# Shaping a nanobody against a DUF6036 protein

The target is a DUF6036 domain-containing protein from the archaeal group Nitrososphaerota, and the sequence here may be just one domain of it. The site in question is a largely helical surface with adjoining loops.

Target sequence: MNSLVNEALQITKELGDVIFIGALATYMHTKNARDSRDIDFVVENSISDEELISKNYHKSTTGKQPWFTPRGFKIDIYTRGIPGVSFDKIIENSKKFAIKNKKEIRVLGLESLIIAKHKAARDQDIEDLKNIAMHRLNQIDWNVVQEITNDEFMTKQIKTDIKFLSK

Starting nanobody (VHH, 121 residues): QVQLQESGGGVVGPGGSLRLACAFSGRPVSEYSVAWFRQTPGEERDFVAAIGKLFDSTSYGDFVEGRFTITRDNAKNTVNLQMNFLKPEDTADYYCAAQKISEDHKTKQYWGQGTQVTVSS

Predicted complex (target, then binder):
Amino acid sequence: MNSLVNEALQITKELGDVIFIGALATYMHTKNARDSRDIDFVVENSISDEELISKNYHKSTTGKQPWFTPRGFKIDIYTRGIPGVSFDKIIENSKKFAIKNKKEIRVLGLESLIIAKHKAARDQDIEDLKNIAMHRLNQIDWNVVQEITNDEFMTKQIKTDIKFLSK
Amino acid sequence: QVQLQESGGGVVGPGGSLRLACAFSGRPVSEYSVAWFRQTPGEERDFVAAIGKLFDSTSYGDFVEGRFTITRDNAKNTVNLQMNFLKPEDTADYYCAAQKISEDHKTKQYWGQGTQVTVSS
């Protein structure tokens, strides 16, 4: 996980103030995450292919996402929210973590992370949800979840599943 | 496409029992998270019980106090609500609702038309 955090610092230096999601965000909130070499993040303003290439980022052989960092980390870059969480809510709920030498990284907020992973529900997302449920159950603000989803049924289902996973 | 029909409501004395069913047609019940809500005229809808699609995890509104049980029956394509030790305060229209995330990752909700439960002496 140190290499993933160090890569996030490099991405922040190279690309600016981005919001990391996925496995890195899960790790920053829980200090316990599945092994991953993938780094996903949201940007407020899209970054041109030309700018990425000028900073030695490169595409997959198909010419589409995912991109790769100069150090070989696979990345996905999001420019319009994520499933279940609007862009404005991603920014509003995001959290900064101090790393070293007054450097910090910005990650998806805990409530946004839960909503997005619950909606995606892939095996790796369920693993991340279990990690969050076991380590951070009492830090989840369910009013914030409701504000983001704007959906009482969805909020109740997420809460039910998180409590189940915490056992 | 999927349609929900509640049944099993009626009139019962205090302390009595009723079993509500939410019958699914058009799609298997196993594809949905399902919840029961209740409403009295002029009030906001109260959450009663839910059963999740991913793990069949269950939850209940605080007022249930262990008296109700939600179950999924895949063979009959239903979700059922067993209601025991009924009180006058449980008098309401009971609605089932289903939620599914479609292949394009959009959430869709489906509602039944309700069944009346009346608890009176």

Every structure and binding effect here is a computed estimate that only experiments could confirm. Each step makes one swap in the parent sequence, meaning the best design so far.

## The CDR2 and CDR3 loops

What verdict would you give tyrosine in place of Leu54, in the binder's CDR2? Unfavourable; predicted binding goes down. A branched aliphatic side chain becomes a larger ring with a hydroxyl, but neither the start nor this variant can be placed reliably on the target, so contacts cannot tell us why. Leucine stays.

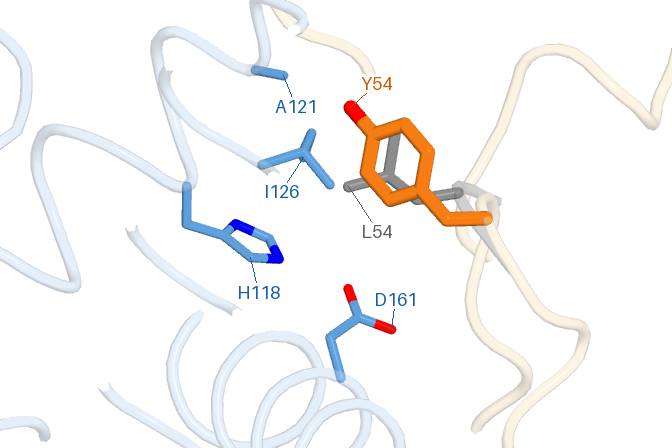
Tyrosine (new, orange) in place of Leu54 (old, gray), with target His118, Ala121, Ile126 and Asp161 in blue. Each close-up shows one of several predicted models, with close polar atoms joined by dashes; the text goes by what most predictions agree on, which may be fewer bonds.

Is the variant with lysine in place of Ala50, also in CDR2, a poorer binder than the parent sequence? Yes, it is predicted to be poorer. A long, charged side chain may be hard to fit where a methyl group sat, though with the binding arrangement still uncertain, that is only a guess. We keep alanine.

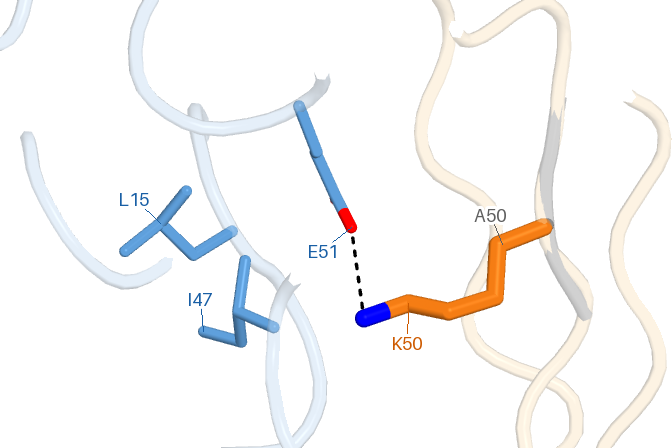
Lysine in place of Ala50, with the old binder laid onto the new pose and target Leu15, Ile47 and Glu51 drawn.

Is proline in place of Glu103, in CDR3, likely to strengthen binding? Yes, the prediction is that it does. The nanobody now takes up a credible position, yet the proline makes no consistent contact with the target. The benefit may be indirect, from stiffening the loop or removing a negative charge. Pro103 joins the parent sequence.

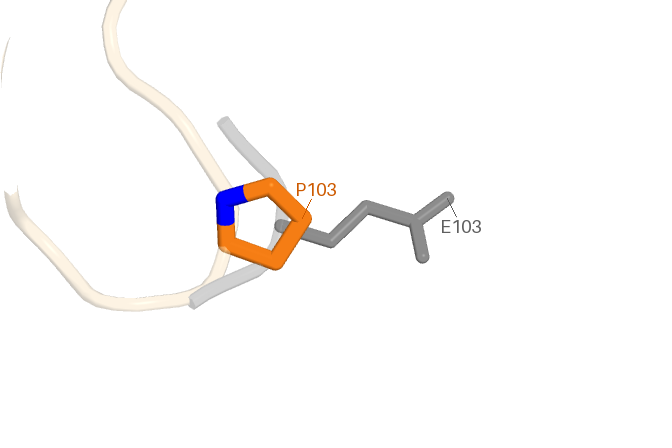
Proline in place of Glu103, with the old binder laid onto the new pose and no target residue near enough to draw.

How would you judge threonine in place of Gly52, back in CDR2? Very favourable; predicted binding rises sharply. Glycine only grazes target Asp161, whereas threonine rests against target Thr160 and Asp161 and hydrogen-bonds to the aspartate. A short side chain with a hydroxyl plausibly fills the space while giving the carboxylate a partner. Elsewhere, binder Gln99 gains a hydrogen bond to target Gln157, and binder His105 leaves target Pro83. Thr52 is carried forward.

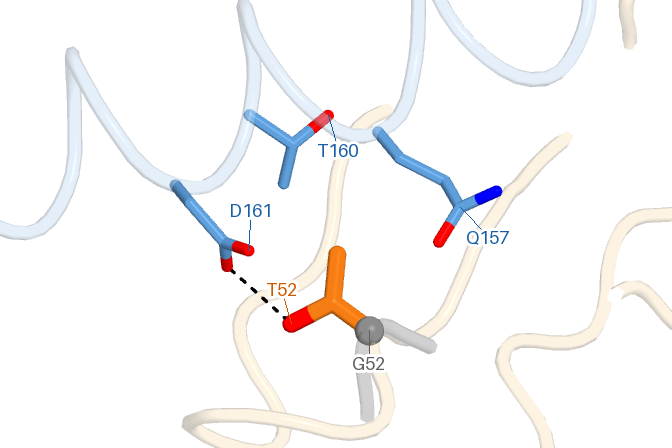
Threonine in place of Gly52, with target Gln157, Thr160 and Asp161.

## Around target Asp151 and Phe153

Does alanine in place of Gln99, in CDR3, make a poorer binder than the parent sequence? Yes, a poorer one by prediction. Glutamine hydrogen-bonds to target Asp151, Gln157 and the backbone of Met154, while lying against Phe153 and Met154. Alanine keeps only the Phe153 contact. Binder Ser33 also loses its hold on that ring, although binder His105 returns to target Pro83. The missing polar links are the likely cost, and glutamine stays.

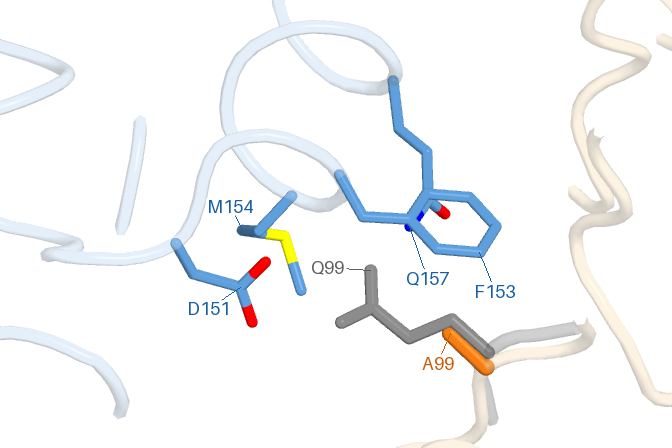
Alanine in place of Gln99, with target Asp151, Phe153, Met154 and Gln157.

Is threonine in place of Gln109, further along CDR3, likely to strengthen binding? Yes, modelled binding improves. Glutamine's hydrogen bond to target Asp151 disappears, and threonine merely brushes Asp151 and Phe153. Binder Gln99 also gives up its contacts with target Met154, while binder Pro103 settles against target Ala120. Perhaps the loop sits more comfortably, but the contacts do not clearly explain the gain. Thr109 enters the parent sequence.

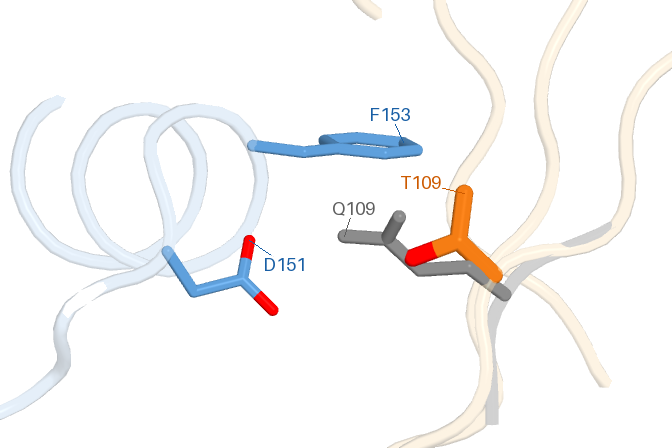
Threonine in place of Gln109, with target Asp151 and Phe153.

## Along the helical face, from target Phe153 to Leu165

What is your verdict on isoleucine in place of Phe55, in CDR2? Unfavourable; computed binding falls. The phenyl ring lies against target Asp161 and a hydrophobic patch formed by Ile126, Phe164 and Leu165. Isoleucine no longer reaches Ile126, though it keeps the rest. Binder Leu54 picks up contacts with target Ile126 and Asp161, apparently without making up for the broad ring. We keep phenylalanine.

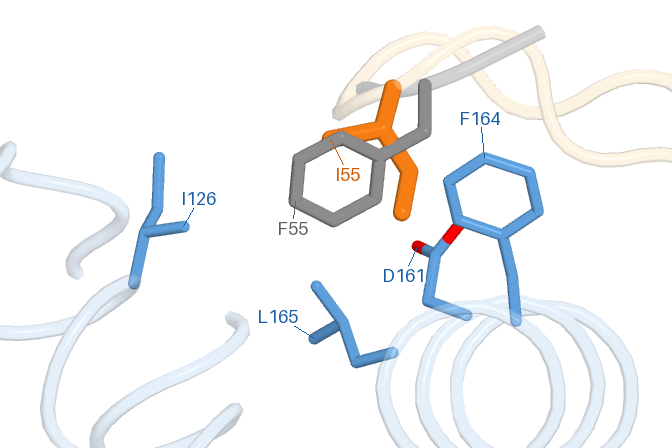
Isoleucine in place of Phe55, with target Ile126, Asp161, Phe164 and Leu165.

Is the variant with isoleucine in place of Gln99 a poorer binder than the parent sequence? Yes, it is predicted to be far poorer. Isoleucine still touches target Phe153, but its hydrocarbon side chain cannot hydrogen-bond to Asp151 or Gln157. Binder Ser33 and Ala35 also come away from target Phe153, and binder Thr52 loses a contact it has by now made with target Gln157. A new hydrogen bond from binder Thr107 to target Asp151 does not appear to compensate, and the swap is dropped.

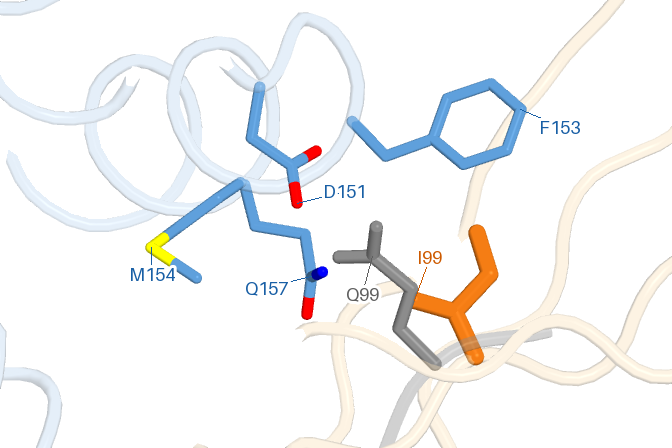
Isoleucine in place of Gln99, with target Asp151, Phe153, Met154 and Gln157.

Would tyrosine in place of Gln99 be likely to strengthen binding? No, it is expected to weaken it greatly. Tyrosine meets target Phe153, but despite its hydroxyl it reproduces none of glutamine's hydrogen bonds. Binder Ala97 leaves target Phe153, and target Lys119 loses its contact with binder Ile101 and its hydrogen bond to the backbone of binder Ser102. In exchange, binder His105 leans on that lysine and binder Thr107 bonds to target Asp151. Glutamine stays, its slender, flexible amide side chain seemingly better suited to linking target Asp151 and Gln157.

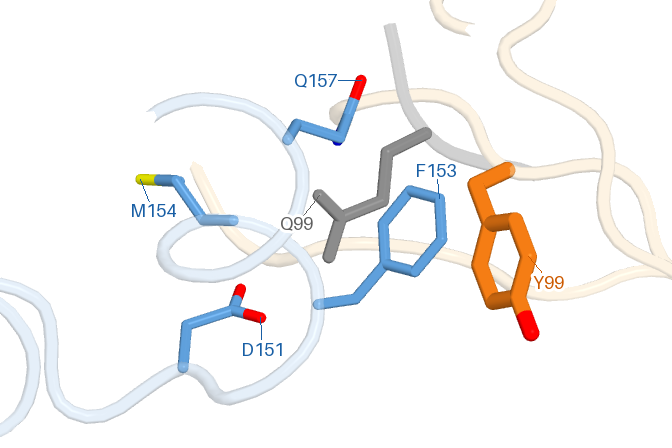
Tyrosine in place of Gln99, with target Asp151, Phe153, Met154 and Gln157.

What verdict would you give arginine in place of Thr52? Strongly unfavourable; predicted binding drops steeply. Threonine nestles among target Gln157, Thr160 and Asp161, hydrogen-bonding to the last. Arginine could in principle form a salt bridge with that aspartate, yet the variant has no dependable placement on the target. The side chain may simply be too long for the space, and we set it aside.

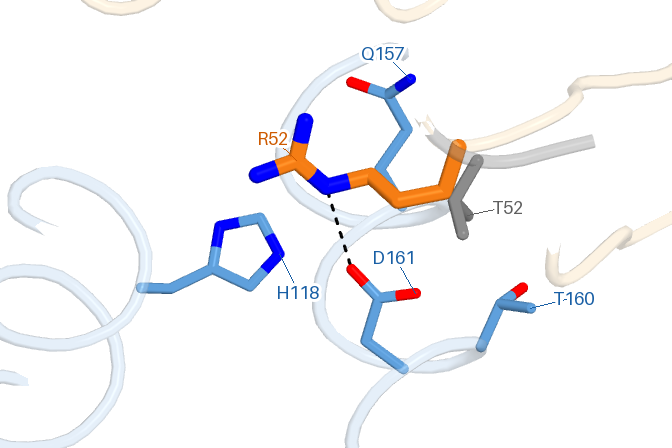
Arginine in place of Thr52, with target His118, Gln157, Thr160 and Asp161.

Does valine in place of Phe55 give a poorer binder than the parent sequence? Yes, it is computed to be poorer. Valine retains target Asp161 and Phe164 but loses Ile126 and Leu165, and binder Leu54 again takes up contacts with target Ile126 and Asp161. Together with the isoleucine result, this suggests that the patch needs reach and breadth as well as hydrophobicity. Phe55 remains.

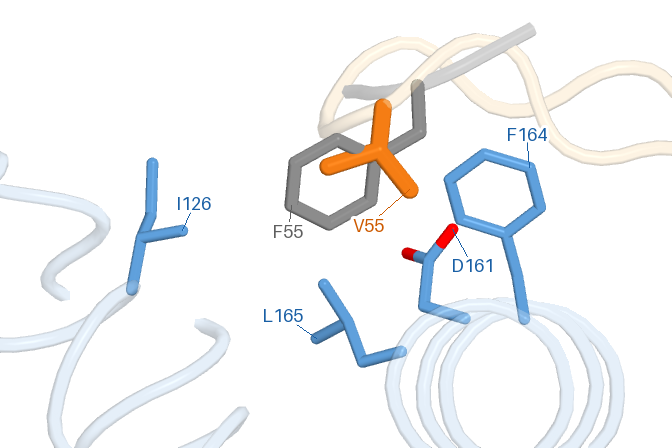
Valine in place of Phe55, with target Ile126, Asp161, Phe164 and Leu165.

Is tyrosine in place of Thr52 likely to strengthen binding? No, the prediction is weaker binding. The ring spreads over target Phe153, Lys156, Gln157 and Thr160, but abandons Asp161 and the hydrogen bond to it. Binder Ser33 no longer lies against target Gln157, binder Ser57 leaves target Phe164, and binder Ser59 loses its hydrogen bond to target Thr160. Bulk here probably disturbs the close fit of the small residues nearby, so threonine stays.

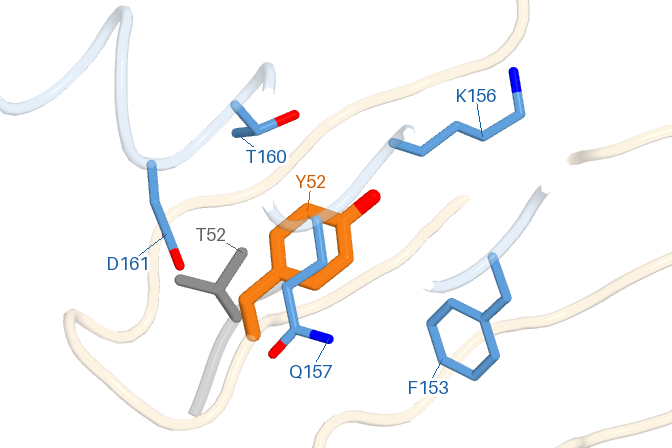
Tyrosine in place of Thr52, with target Phe153, Lys156, Gln157, Thr160 and Asp161.

## Beside target Lys119, Phe153 and Thr160

How would you judge glutamine in place of Ile101, in CDR3? Neutral; predicted binding is about flat. Isoleucine rests against target Lys119, whereas glutamine only skims target His118, Lys119 and Gln157. Binder Pro103 also parts from target Ala120. Either the lost contacts contribute little or the light new ones offset them. The parent sequence keeps isoleucine.

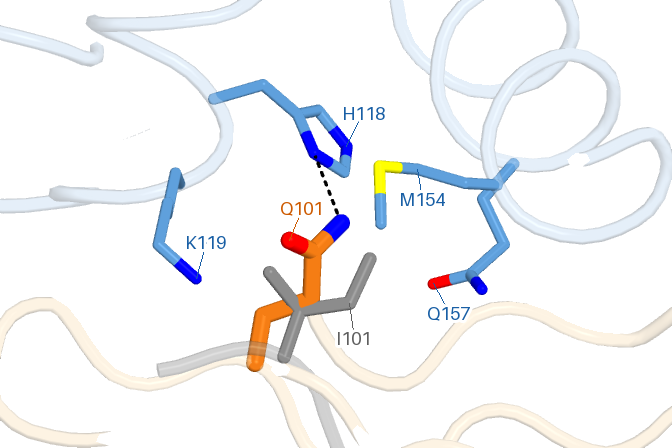
Glutamine in place of Ile101, with target His118, Lys119, Met154 and Gln157.

Is the variant with valine in place of Ala97, at the base of CDR3, a poorer binder? No, it is predicted to be roughly equivalent. Both small hydrophobic side chains touch target Phe153. Binder His105 gains contact with target Pro83, while binder Ser102 loses its backbone hydrogen bond to target Lys119 and binder Pro103 leaves target Ala120. The extra bulk seems tolerated without net benefit, and alanine stays.

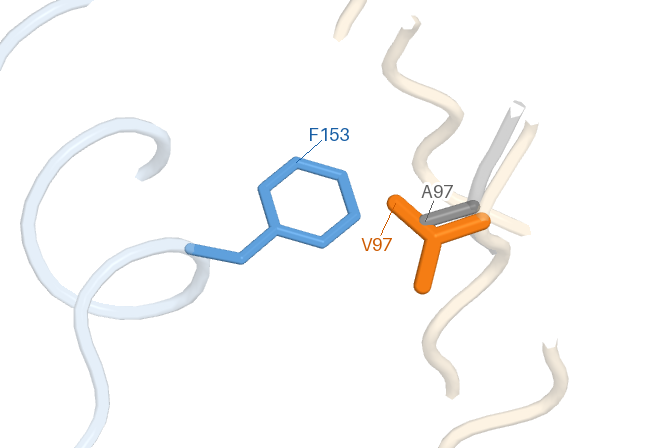
Valine in place of Ala97, with target Phe153.

Is lysine in place of Thr58, in CDR2, likely to strengthen binding? No, the computed effect is neutral. Either residue makes only glancing contact with target Thr160, so the added length and charge probably have little to act on. Threonine is retained.

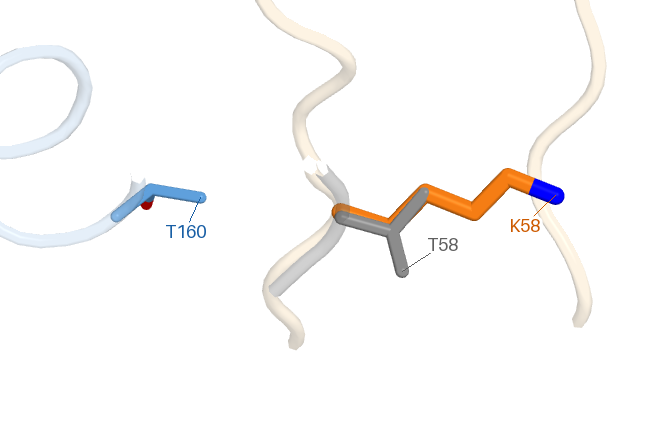
Lysine in place of Thr58, with target Thr160.

## The interface as a whole

The best design carries proline in place of Glu103, threonine in place of Gly52 and threonine in place of Gln109. It is predicted to bind far better than the start, and its interface is modelled with confidence.

Its sequence: QVQLQESGGGVVGPGGSLRLACAFSGRPVSEYSVAWFRQTPGEERDFVAAITKLFDSTSYGDFVEGRFTITRDNAKNTVNLQMNFLKPEDTADYYCAAQKISPDHKTKTYWGQGTQVTVSS

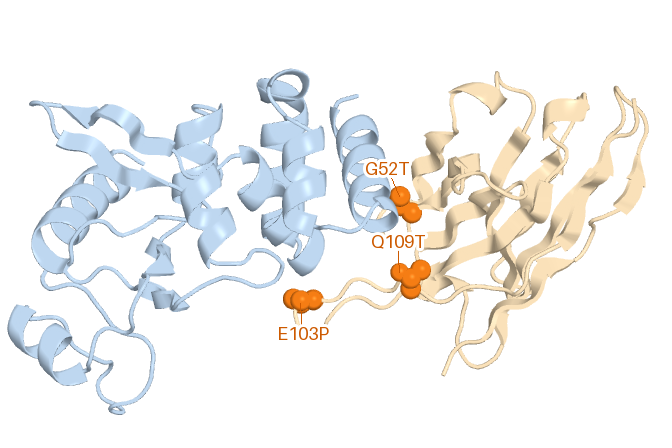
The whole final complex, with the target pale blue, the binder pale orange and the side chains that differ from the start as orange spheres.

So what does this target want from a binder? In CDR2, the predictions favour a compact hydrogen-bonding side chain at position 52, threonine, facing target Asp161, and a broad aromatic one at 55, spanning target Ile126, Phe164 and Leu165. In CDR3, they favour glutamine at 99, linking target Asp151 and Gln157. They also prefer proline at 103 and threonine at 109, possibly for their effect on loop shape.

Around these positions, binder Ser33, Ala35 and Ala97 gather on target Phe153, binder Leu54 lies against target His118 and Ala121, and binder Ser57 and Ser59 hydrogen-bond to target Asp161 and Thr160, respectively. Binder positions 58, 97 and 101 each tolerate the one alternative tried. The predictions argue against bulky residues at 52, smaller aliphatic ones at 55 and giving up the amide at 99, and, with no reliable structure to say why, against lysine at 50 and tyrosine at 54.